Q: The target is transcription elongation factor GreA from Planctomycetota, possibly just one domain of it.

Target sequence: MTDIVPMSPDGFETSKAKLKHMKEVERKQLEIRLGEARELGDLSENSEYESARSDLWLLDQRVTELEDRLARVQVVDPNSQPKDAVLFGAKVKCVDMKSKEEELFEIVGEGEADPMQNKISVSAPIAQALIGKKIGEVAEVKAPRGTIKYKVLGIS

Starting binder: GESEEERMRRIARRIIRRLERYIAPEEDASEEEEDRILTAALNAQYGMEDNPELLRFYLRVYREMRAQ

Structure prediction before any mutation:
Amino acid sequence: MTDIVPMSPDGFETSKAKLKHMKEVERKQLEIRLGEARELGDLSENSEYESARSDLWLLDQRVTELEDRLARVQVVDPNSQPKDAVLFGAKVKCVDMKSKEEELFEIVGEGEADPMQNKISVSAPIAQALIGKKIGEVAEVKAPRGTIKYKVLGIS
Amino acid sequence: GESEEERMRRIARRIIRRLERYIAPEEDASEEEEDRILTAALNAQYGMEDNPELLRFYLRVYREMRAQ
């Protein structure tokens, strides 16, 4: 069974726009570079030709990955989710029980993560440990240096 | 107040310290191995592979932290 990828409406639209740009602008630019390099004649020793081929191959891999991701998307409005337990789209206030540092995580879809706004991917270990927890419950993340424990203080 | 770069460095250090609790490079790991392990954690939690300039910034901060 293919895993479902939750994503906000805005995240879905942004990802679609990114895919379109990759296919219509970035790919075309690389195809032009490749064609121009082929006109040099000796392809076996043409470093610009090899560079363009490599870049195009990498772009095609990125396109395929994004197409696969978008084919599995379930658009979820974060504002419509219940807030009695941590779910996709939740803003989770929690405290690290060892360091006593408070964190405000926002659980977002793949491609929407942003460390500057403390937006973590729903697939991240910390997000997976938080999913399903209620206020007052402790999420545990196993790590090589021991179990990290976050107590949920608030869900919004 | 705090400049945008100072703010970005402060946030990066906090995230790196949090991630260090998840990662445990071998005691004799090279700096390249440590960087690779942190990169994997940044990709997994924050999707840094989609933002290579930000990834390079985080690795630079990490190397500075390691040198202290």
């Amino acid at each position: 069974m293919t895993d479902i990828v939750p994503m906000s409406p805005d995240g879905f639209e942004t990802s679609k726009a990114k895919l379109k740009h990759m296919k219509e602008v970035e790919r075309k630019q690389l195809e032009i570079r490749l064609g121009e390099a082929r006109e040099l004649g000796d392809l076996s020793e043409n470093s610009e030709y090899e560079s363009a081929r490599s870049d195009l191959w990498l772009l095609d891999q990125r396109v395929t990955e994004l197409e696969d991701r978008l084919a599995r998307v379930q658009v979820v409005d974060p504002n419509s989710q219940p807030k009695d337990a941590v779910l996709f789209g939740a803003k989770v206030k929690c405290v690290d029980m060892k360091s006593k540092e408070e964190e405000l995580f926002e659980i977002v879809g793949e491609g929407e993560a942003d460390p500057m706004q403390n937006k973590i991917s729903v697939s991240a270990p910390i997000a997976q440990a938080l999913i399903g927890k209620k206020i007052g419950e402790v999420a545990e993340v196993k790590a090589p240096r021991g179990t990290i424990k976050y107590k949920v203080l608030g869900i919004s | 107040g705090e400049s945008e770069e100072e703010r970005m460095r402060r946030i990066a250090r906090r995230i790196i310290r949090r991630l260090e609790r998840y990662i445990a490079p071998e005691e004799d790991a090279s700096e390249e191995e440590e960087d690779r392990i942190l990169t994997a954690a940044l990709n997994a939690q924050y999707g840094m592979e989609d933002n290579p300039e930000l990834l390079r910034f985080y690795l630079r901060v990490y190397r500075e932290m390691r040198a202290q």

A: All structures and outcomes here are computed predictions, and no experiment has tested the estimated effects on binding.

Q: What does R21H/Y22M do in the binder's first helix? R21 forms a salt bridge with target D96 and touches I148, while Y22 lies against I126, V141 and I148.

A: This candidate ranks worse than the starting design, which stays the baseline. No reliable binding arrangement emerges in the model. Losing a positive charge and a broad ring together may weaken this edge, but the two effects can't be separated.

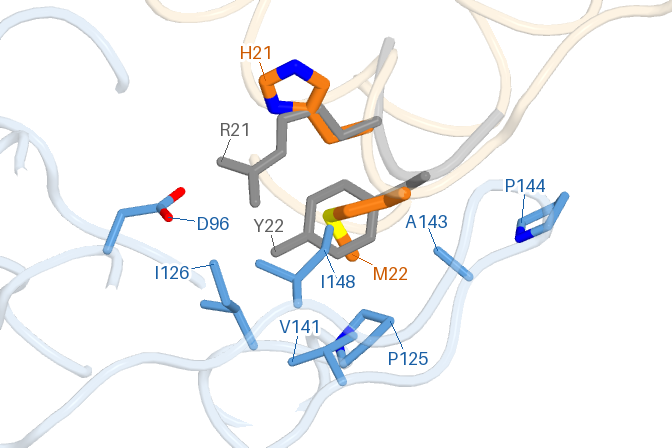
R21H/Y22M overlaid on the earlier pose near target D96, I126, V141 and I148, with old side chains gray, new ones orange and target residues blue. These views use one predicted model apiece and draw its polar contacts as dashes; the discussion ignores those that don't recur across predictions.

Q: In the same helix, R7 grazes target M116 and R14 pairs with E103. How does R7Y/R14K fare?

A: It is predicted to be harmless, with no gain, so the baseline stands. Y7 settles against target M116 and K14 keeps the salt bridge, suggesting that either positive residue serves. Meanwhile, binder M8 loses its contact with M116.

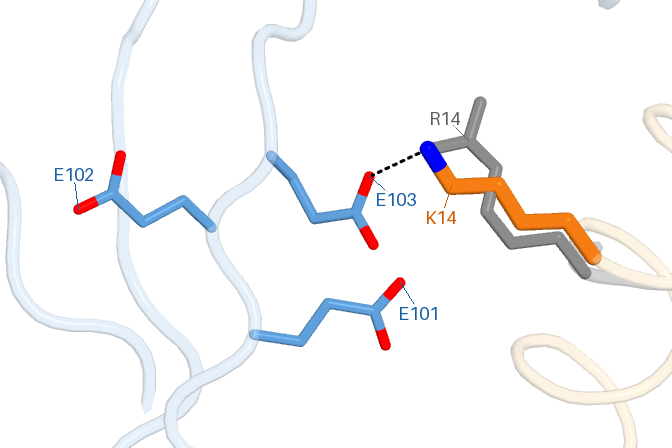
R14K beside target E101, E102 and E103.

Q: And M8R/A44Y? Binder M8, in the first helix, rests on target M116; A44, in the second, skims S121, S123 and A124.

A: The pair is computed to be unfavorable and is dropped. The binder's placement becomes uncertain. Arginine may be a poor partner for methionine, or tyrosine too bulky at 44.

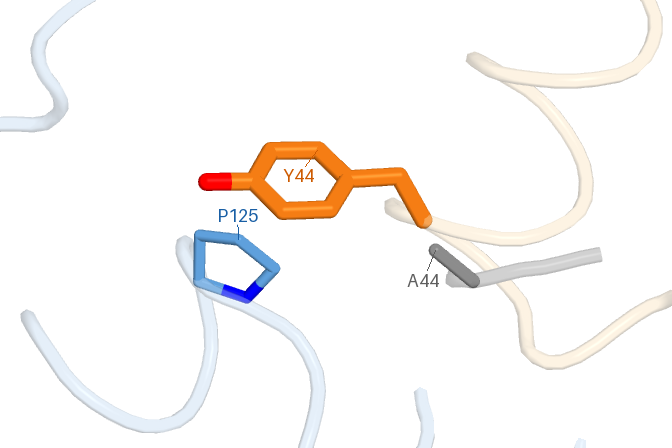
A44Y next to target P125.

Q: R7T/Q45L changes the arginine near target M116 and a second-helix glutamine that touches I120 and A124, with a backbone hydrogen bond to S121. What happens?

A: It ranks worse and isn't kept. Without a trustworthy model of the complex, neither mutation can be singled out.

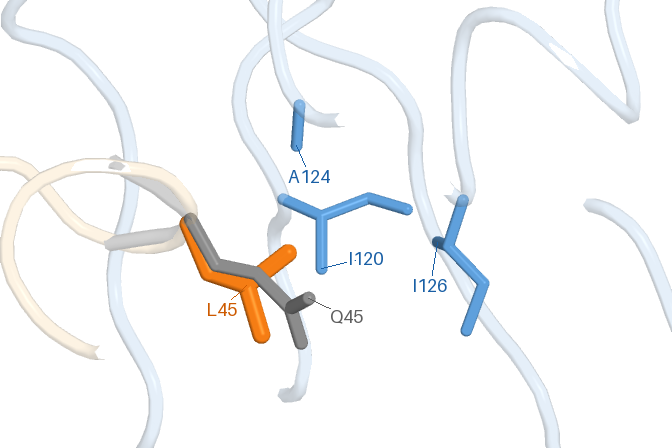
Q45L overlaid on the earlier pose, with target I120, A124 and I126.

Q: What about Q45V/N51Q? It replaces that same glutamine, plus a binder loop asparagine with no lasting target contact.

A: This one is predicted to be helpful and becomes the baseline. The binder shifts, bringing V45 against target I126, while Q51 touches G111 and hydrogen-bonds to the backbone of A113. Binder Y22 gains a hydrogen bond to D96, though R14 loses its salt bridge. Compact valine may fit where leucine doesn't, and glutamine reaches farther than asparagine, but either could account for the gain.

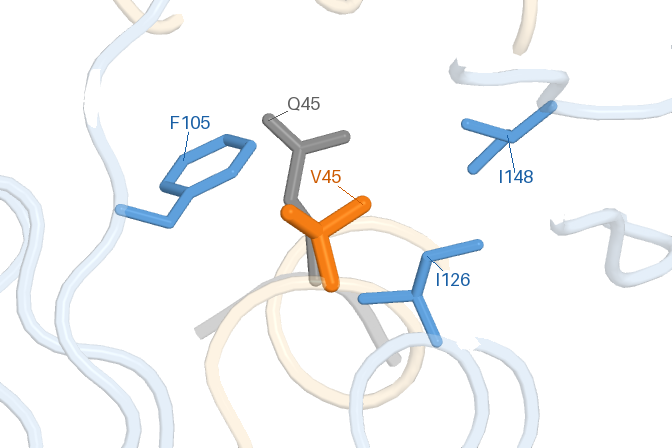
Q45V with the old binder overlaid on the new pose, near target F105, I126 and I148.

Q: Binder I15, in the first helix, leans on target P115, and Q51 now holds G111 and A113. How does I15V/Q51M compare?

A: It ranks worse, leaving the baseline unchanged. The shorter V15 no longer reaches the target consistently. M51 touches target A113 and P115 but lacks the hydrogen bond. Either loss could matter.

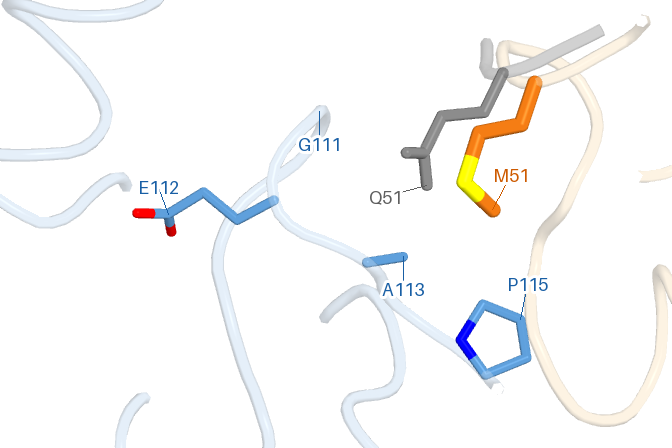
Q51M beside target G111, E112, A113 and P115.

Q: What comes of E26D/N43W? E26, in a binder loop, pairs with target R145, and N43, in the second helix, brushes A124 and P125.

A: The ranking hardly moves, and neither mutation is adopted. D26 preserves the salt bridge and W43 lies against target P125. Rings often sit well on proline, but here the extra contact brings no evident benefit.

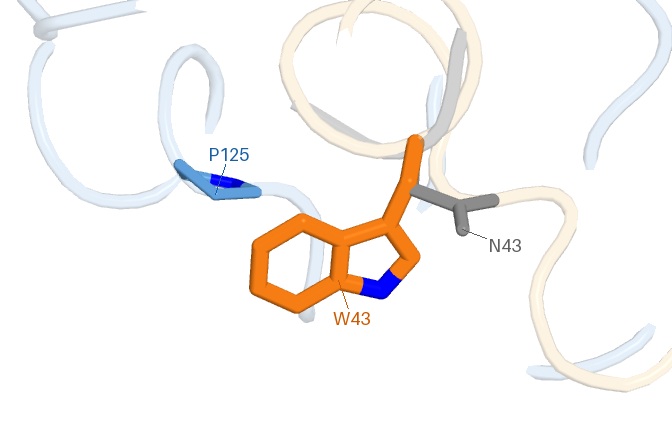
N43W next to target P125.

Q: And I23F/A44L? Binder I23, in a loop, only grazes target R145, while A44 makes a backbone hydrogen bond with I126.

A: The combination is computed to be favorable and is carried forward. F23 meets target A143, P144 and I148. L44 keeps the backbone bond and adds side-chain contact with P125, I126 and V141. Both plausibly cover nonpolar surface more fully, though their shares are unknown. Binder R21 also gains a salt bridge to E101.

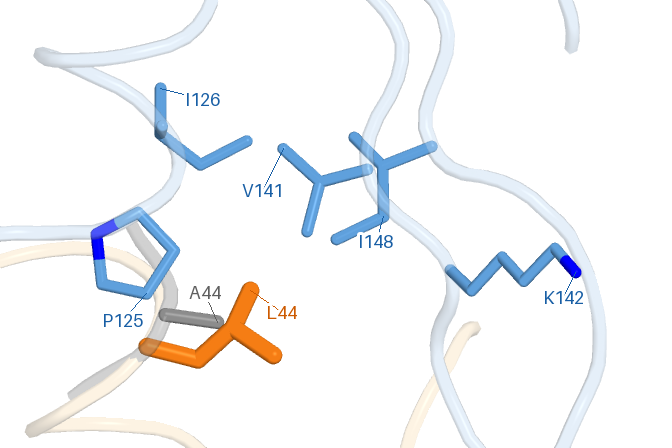
A44L among target P125, I126, V141 and I148.

Q: Y46, in the binder's second helix, touches target P115 and I120 and bonds backbone to backbone with S121. What does Y46F/Q51M do, with Q51 still at G111 and A113?

A: It is predicted to be harmful and is set aside. F46 retains those contacts, whereas M51 touches target A113 without a hydrogen bond. Both candidates carrying Q51M fall behind, which points toward that bond, although the missing tyrosine hydroxyl could contribute.

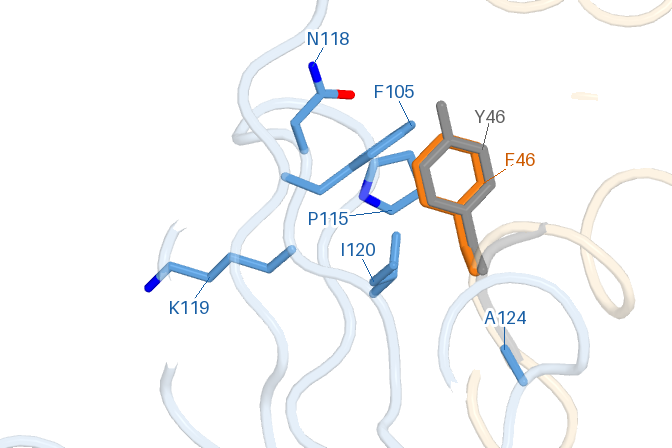
Y46F near target F105, P115, I120 and A124.

Q: How about E20K/N43A? E20, in the binder's first helix, has no regular target partner, and N43 just skims target A124 and P125.

A: This candidate ranks far worse, so the baseline holds. K20 stays clear of the target and A43 skims the same residues. The contacts don't explain a drop this large.

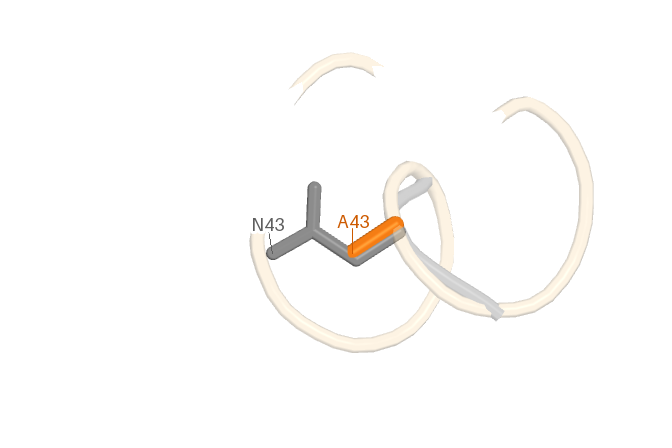
N43A, with no target residue close enough to be drawn.

Q: A24M/L54A alters a binder loop alanine that brushes target R145 and a third-helix leucine that brushes A113 and P115. What is the result?

A: It is predicted to be harmless but no improvement, and isn't retained. M24 makes a backbone hydrogen bond to target R145, while A54 falls out of contact. These positions may be peripheral, or the effects may cancel.

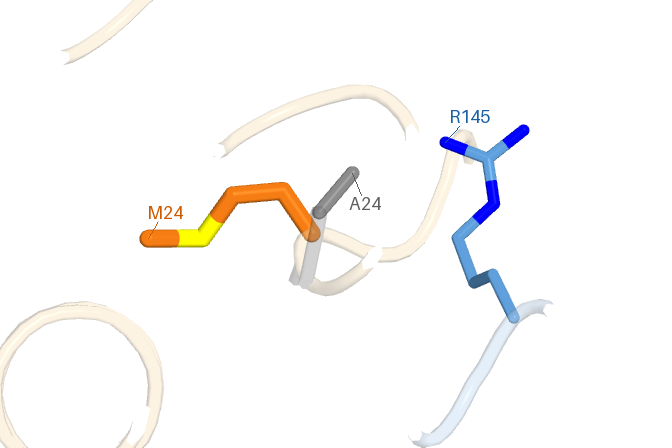
A24M beside target R145.

Q: Binder Y22 now hydrogen-bonds to target D96, touches K98 and I148, and bonds to the R145 backbone. L44 covers P125, I126 and V141. What does Y22F/L44A do?

A: It is computed to be strongly unfavorable and is discarded. F22 touches target A143 and I148 but has no hydroxyl for D96, and A44 keeps only its backbone bond. Giving up polar and nonpolar anchors together probably explains the size of the loss.

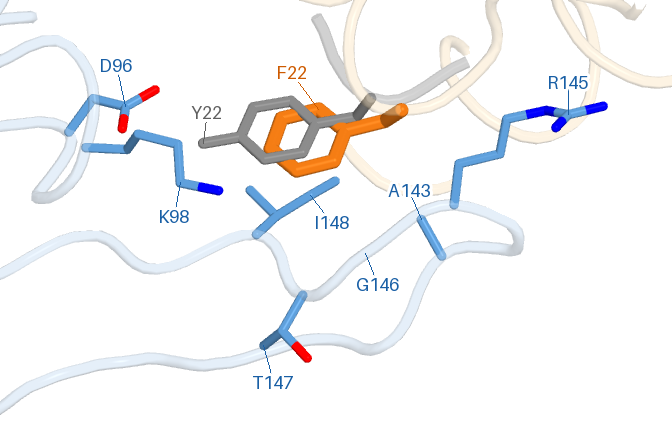
Y22F near target D96, K98, A143, R145 and I148.

Q: And Y22K/L44P, replacing the same two binder residues with the same contacts?

A: It ranks far worse, and the baseline stays. The model finds no dependable way to seat the binder. Proline lacks a backbone amide hydrogen and strains helices, so it may disrupt the hold on target I126, though this candidate alone can't clear the lysine.

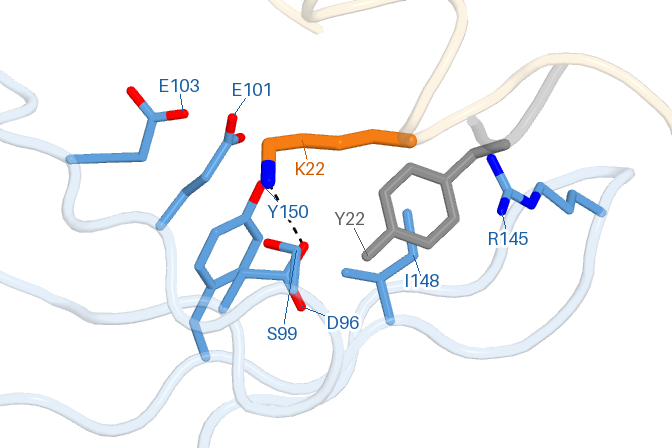
Y22K near target D96, E101, E103 and I148.

Q: Y22K/R56E again replaces the tyrosine at target D96, along with a third-helix arginine that has no steady contact. How does it do?

A: It ranks better and becomes the baseline. K22 forms salt bridges with target D96 and E101, while E56 remains off the interface. Binder L44 also reaches A143, and V45 reaches F105. Lysine likely suits this acidic patch, implicating proline in the previous candidate, although R56E may contribute through overall charge.

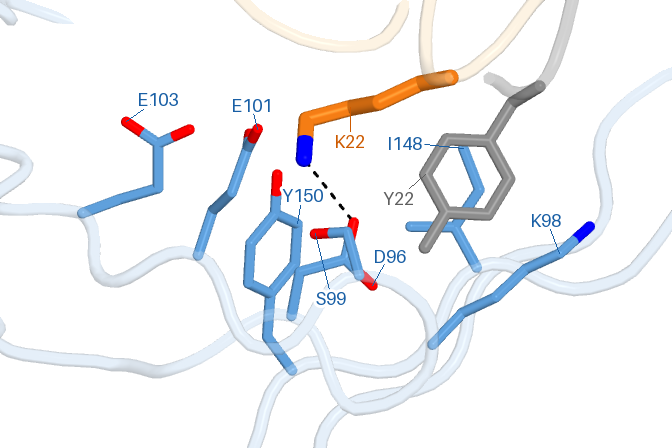
Y22K beside target D96, K98, S99, E101 and E103.

Q: What about I11L/A24G? I11, in the binder's first helix, rests on target M116, and A24 lightly touches R145.

A: The pair is predicted to be very harmful and isn't kept. L11 still meets target M116, but G24 loses touch. Elsewhere, binder M8 loses M116, R18 loses E101 and L44 loses I126. A floppier loop or a reshaped side chain at 11 might unsettle the fit.

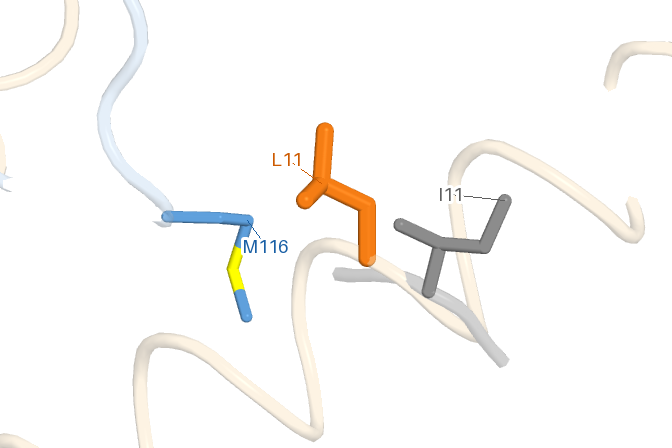
I11L at target M116, with the old binder overlaid on the new pose.

Q: Binder L44 spans target P125, I126, V141 and A143, and Q51 bonds to the A113 backbone. How does L44A/Q51K fare?

A: It is computed to be unfavorable, so both original residues stay. A44 again keeps just the backbone bond. K51 hydrogen-bonds to the backbone of target G111 instead and touches E112 and A113. With a bond still present there, the lost leucine contacts seem the likelier cause.

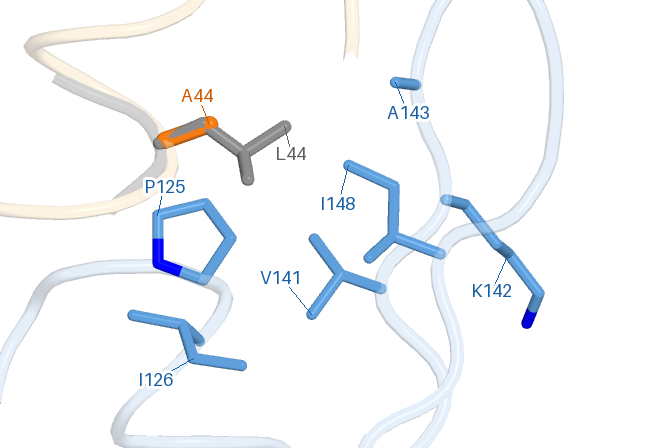
L44A among target P125, I126, V141, A143 and I148.

Q: Neither R9, in the binder's first helix, nor loop residue E26 holds the target in this baseline. What does R9E/E26P do?

A: It ranks about level, and the baseline is unchanged. E9 makes no lasting contact and P26 only grazes target R145, so both sites appear tolerant.

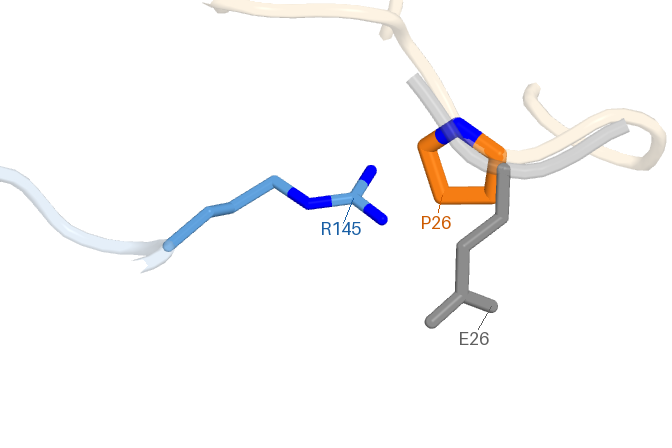
E26P near target R145.

Q: And F23W/Y46L? Binder F23 lies against target A143 and I148, and Y46 against P115 and I120, with its backbone bond to S121.

A: This is predicted to be severely harmful and is dropped. No convincing complex forms in the model. Tryptophan may be too large at 23, or leucine a poor substitute for the flat ring at 46.

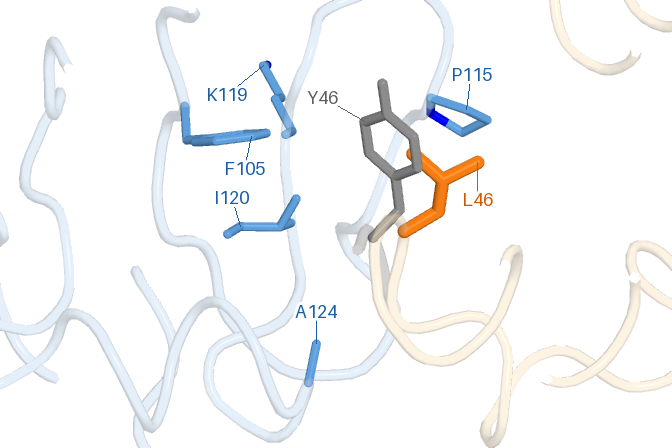
Y46L near target F105, P115, I120 and A124.

Q: In the binder's first helix, R18 pairs with target E101 and E103 and bonds to the E102 backbone, while R21 pairs with E101. What happens with R18Y/R21Y?

A: It ranks worse and isn't adopted. Y18 hydrogen-bonds to target E103 and Y150, but Y21 hardly reaches S99 and E101. Neutral hydrogen bonds probably can't replace charge pairing on so acidic a surface.

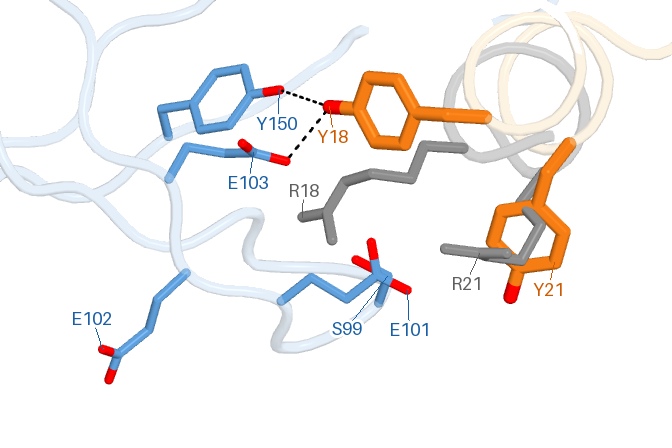
R18Y/R21Y beside target S99, E101, E102, E103 and Y150.

Q: Which design comes out best overall?

A: The one carrying Y22K/I23F/A44L/Q45V/N51Q/R56E. It ranks far better than the start, and its interface is predicted with confidence.

Final binder: GESEEERMRRIARRIIRRLERKFAPEEDASEEEEDRILTAALNLVYGMEDQPELLEFYLRVYREMRAQ

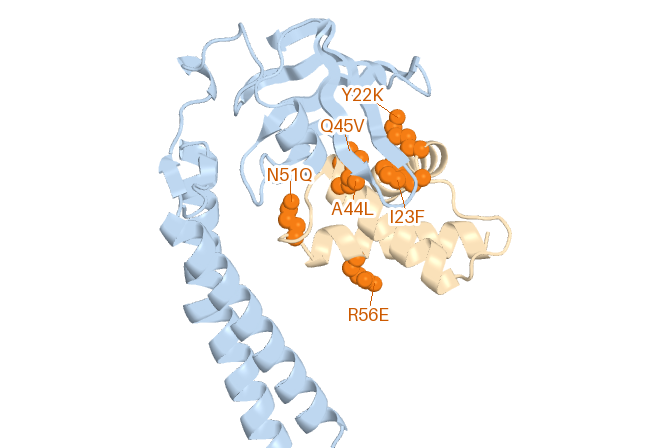
The whole final complex, with the target pale blue, the binder pale orange and side chains that differ from the start as orange spheres.

Q: What does this target want from a binder?

A: The predictions favor positive side chains at binder positions 18, 21 and 22, facing target D96, E101 and E103. Beside them, they favor well-fitted nonpolar residues: F23 against target A143 and I148, L44 across P125, I126, V141 and A143, and compact V45 against F105 and I126.

Around target P115 and M116, the modeled interface uses binder M8, I11, I15, M48, F57 and Y58, with Y46's ring also reaching I120. Backbone bonds at 44 and 46 help position the second helix. In the following loop, binder D50 pairs with target R69, despite lying near the like-charged E110, and position 51 seems to want a hydrogen-bonding side chain such as glutamine.

The predictions argue against neutralizing the arginines at 18 and 21, putting alanine or proline at 44, or using methionine at 51. More bulk isn't automatically better, and mild-looking or off-interface changes can be costly. Since the mutations all come in pairs, each single-residue preference remains an inference.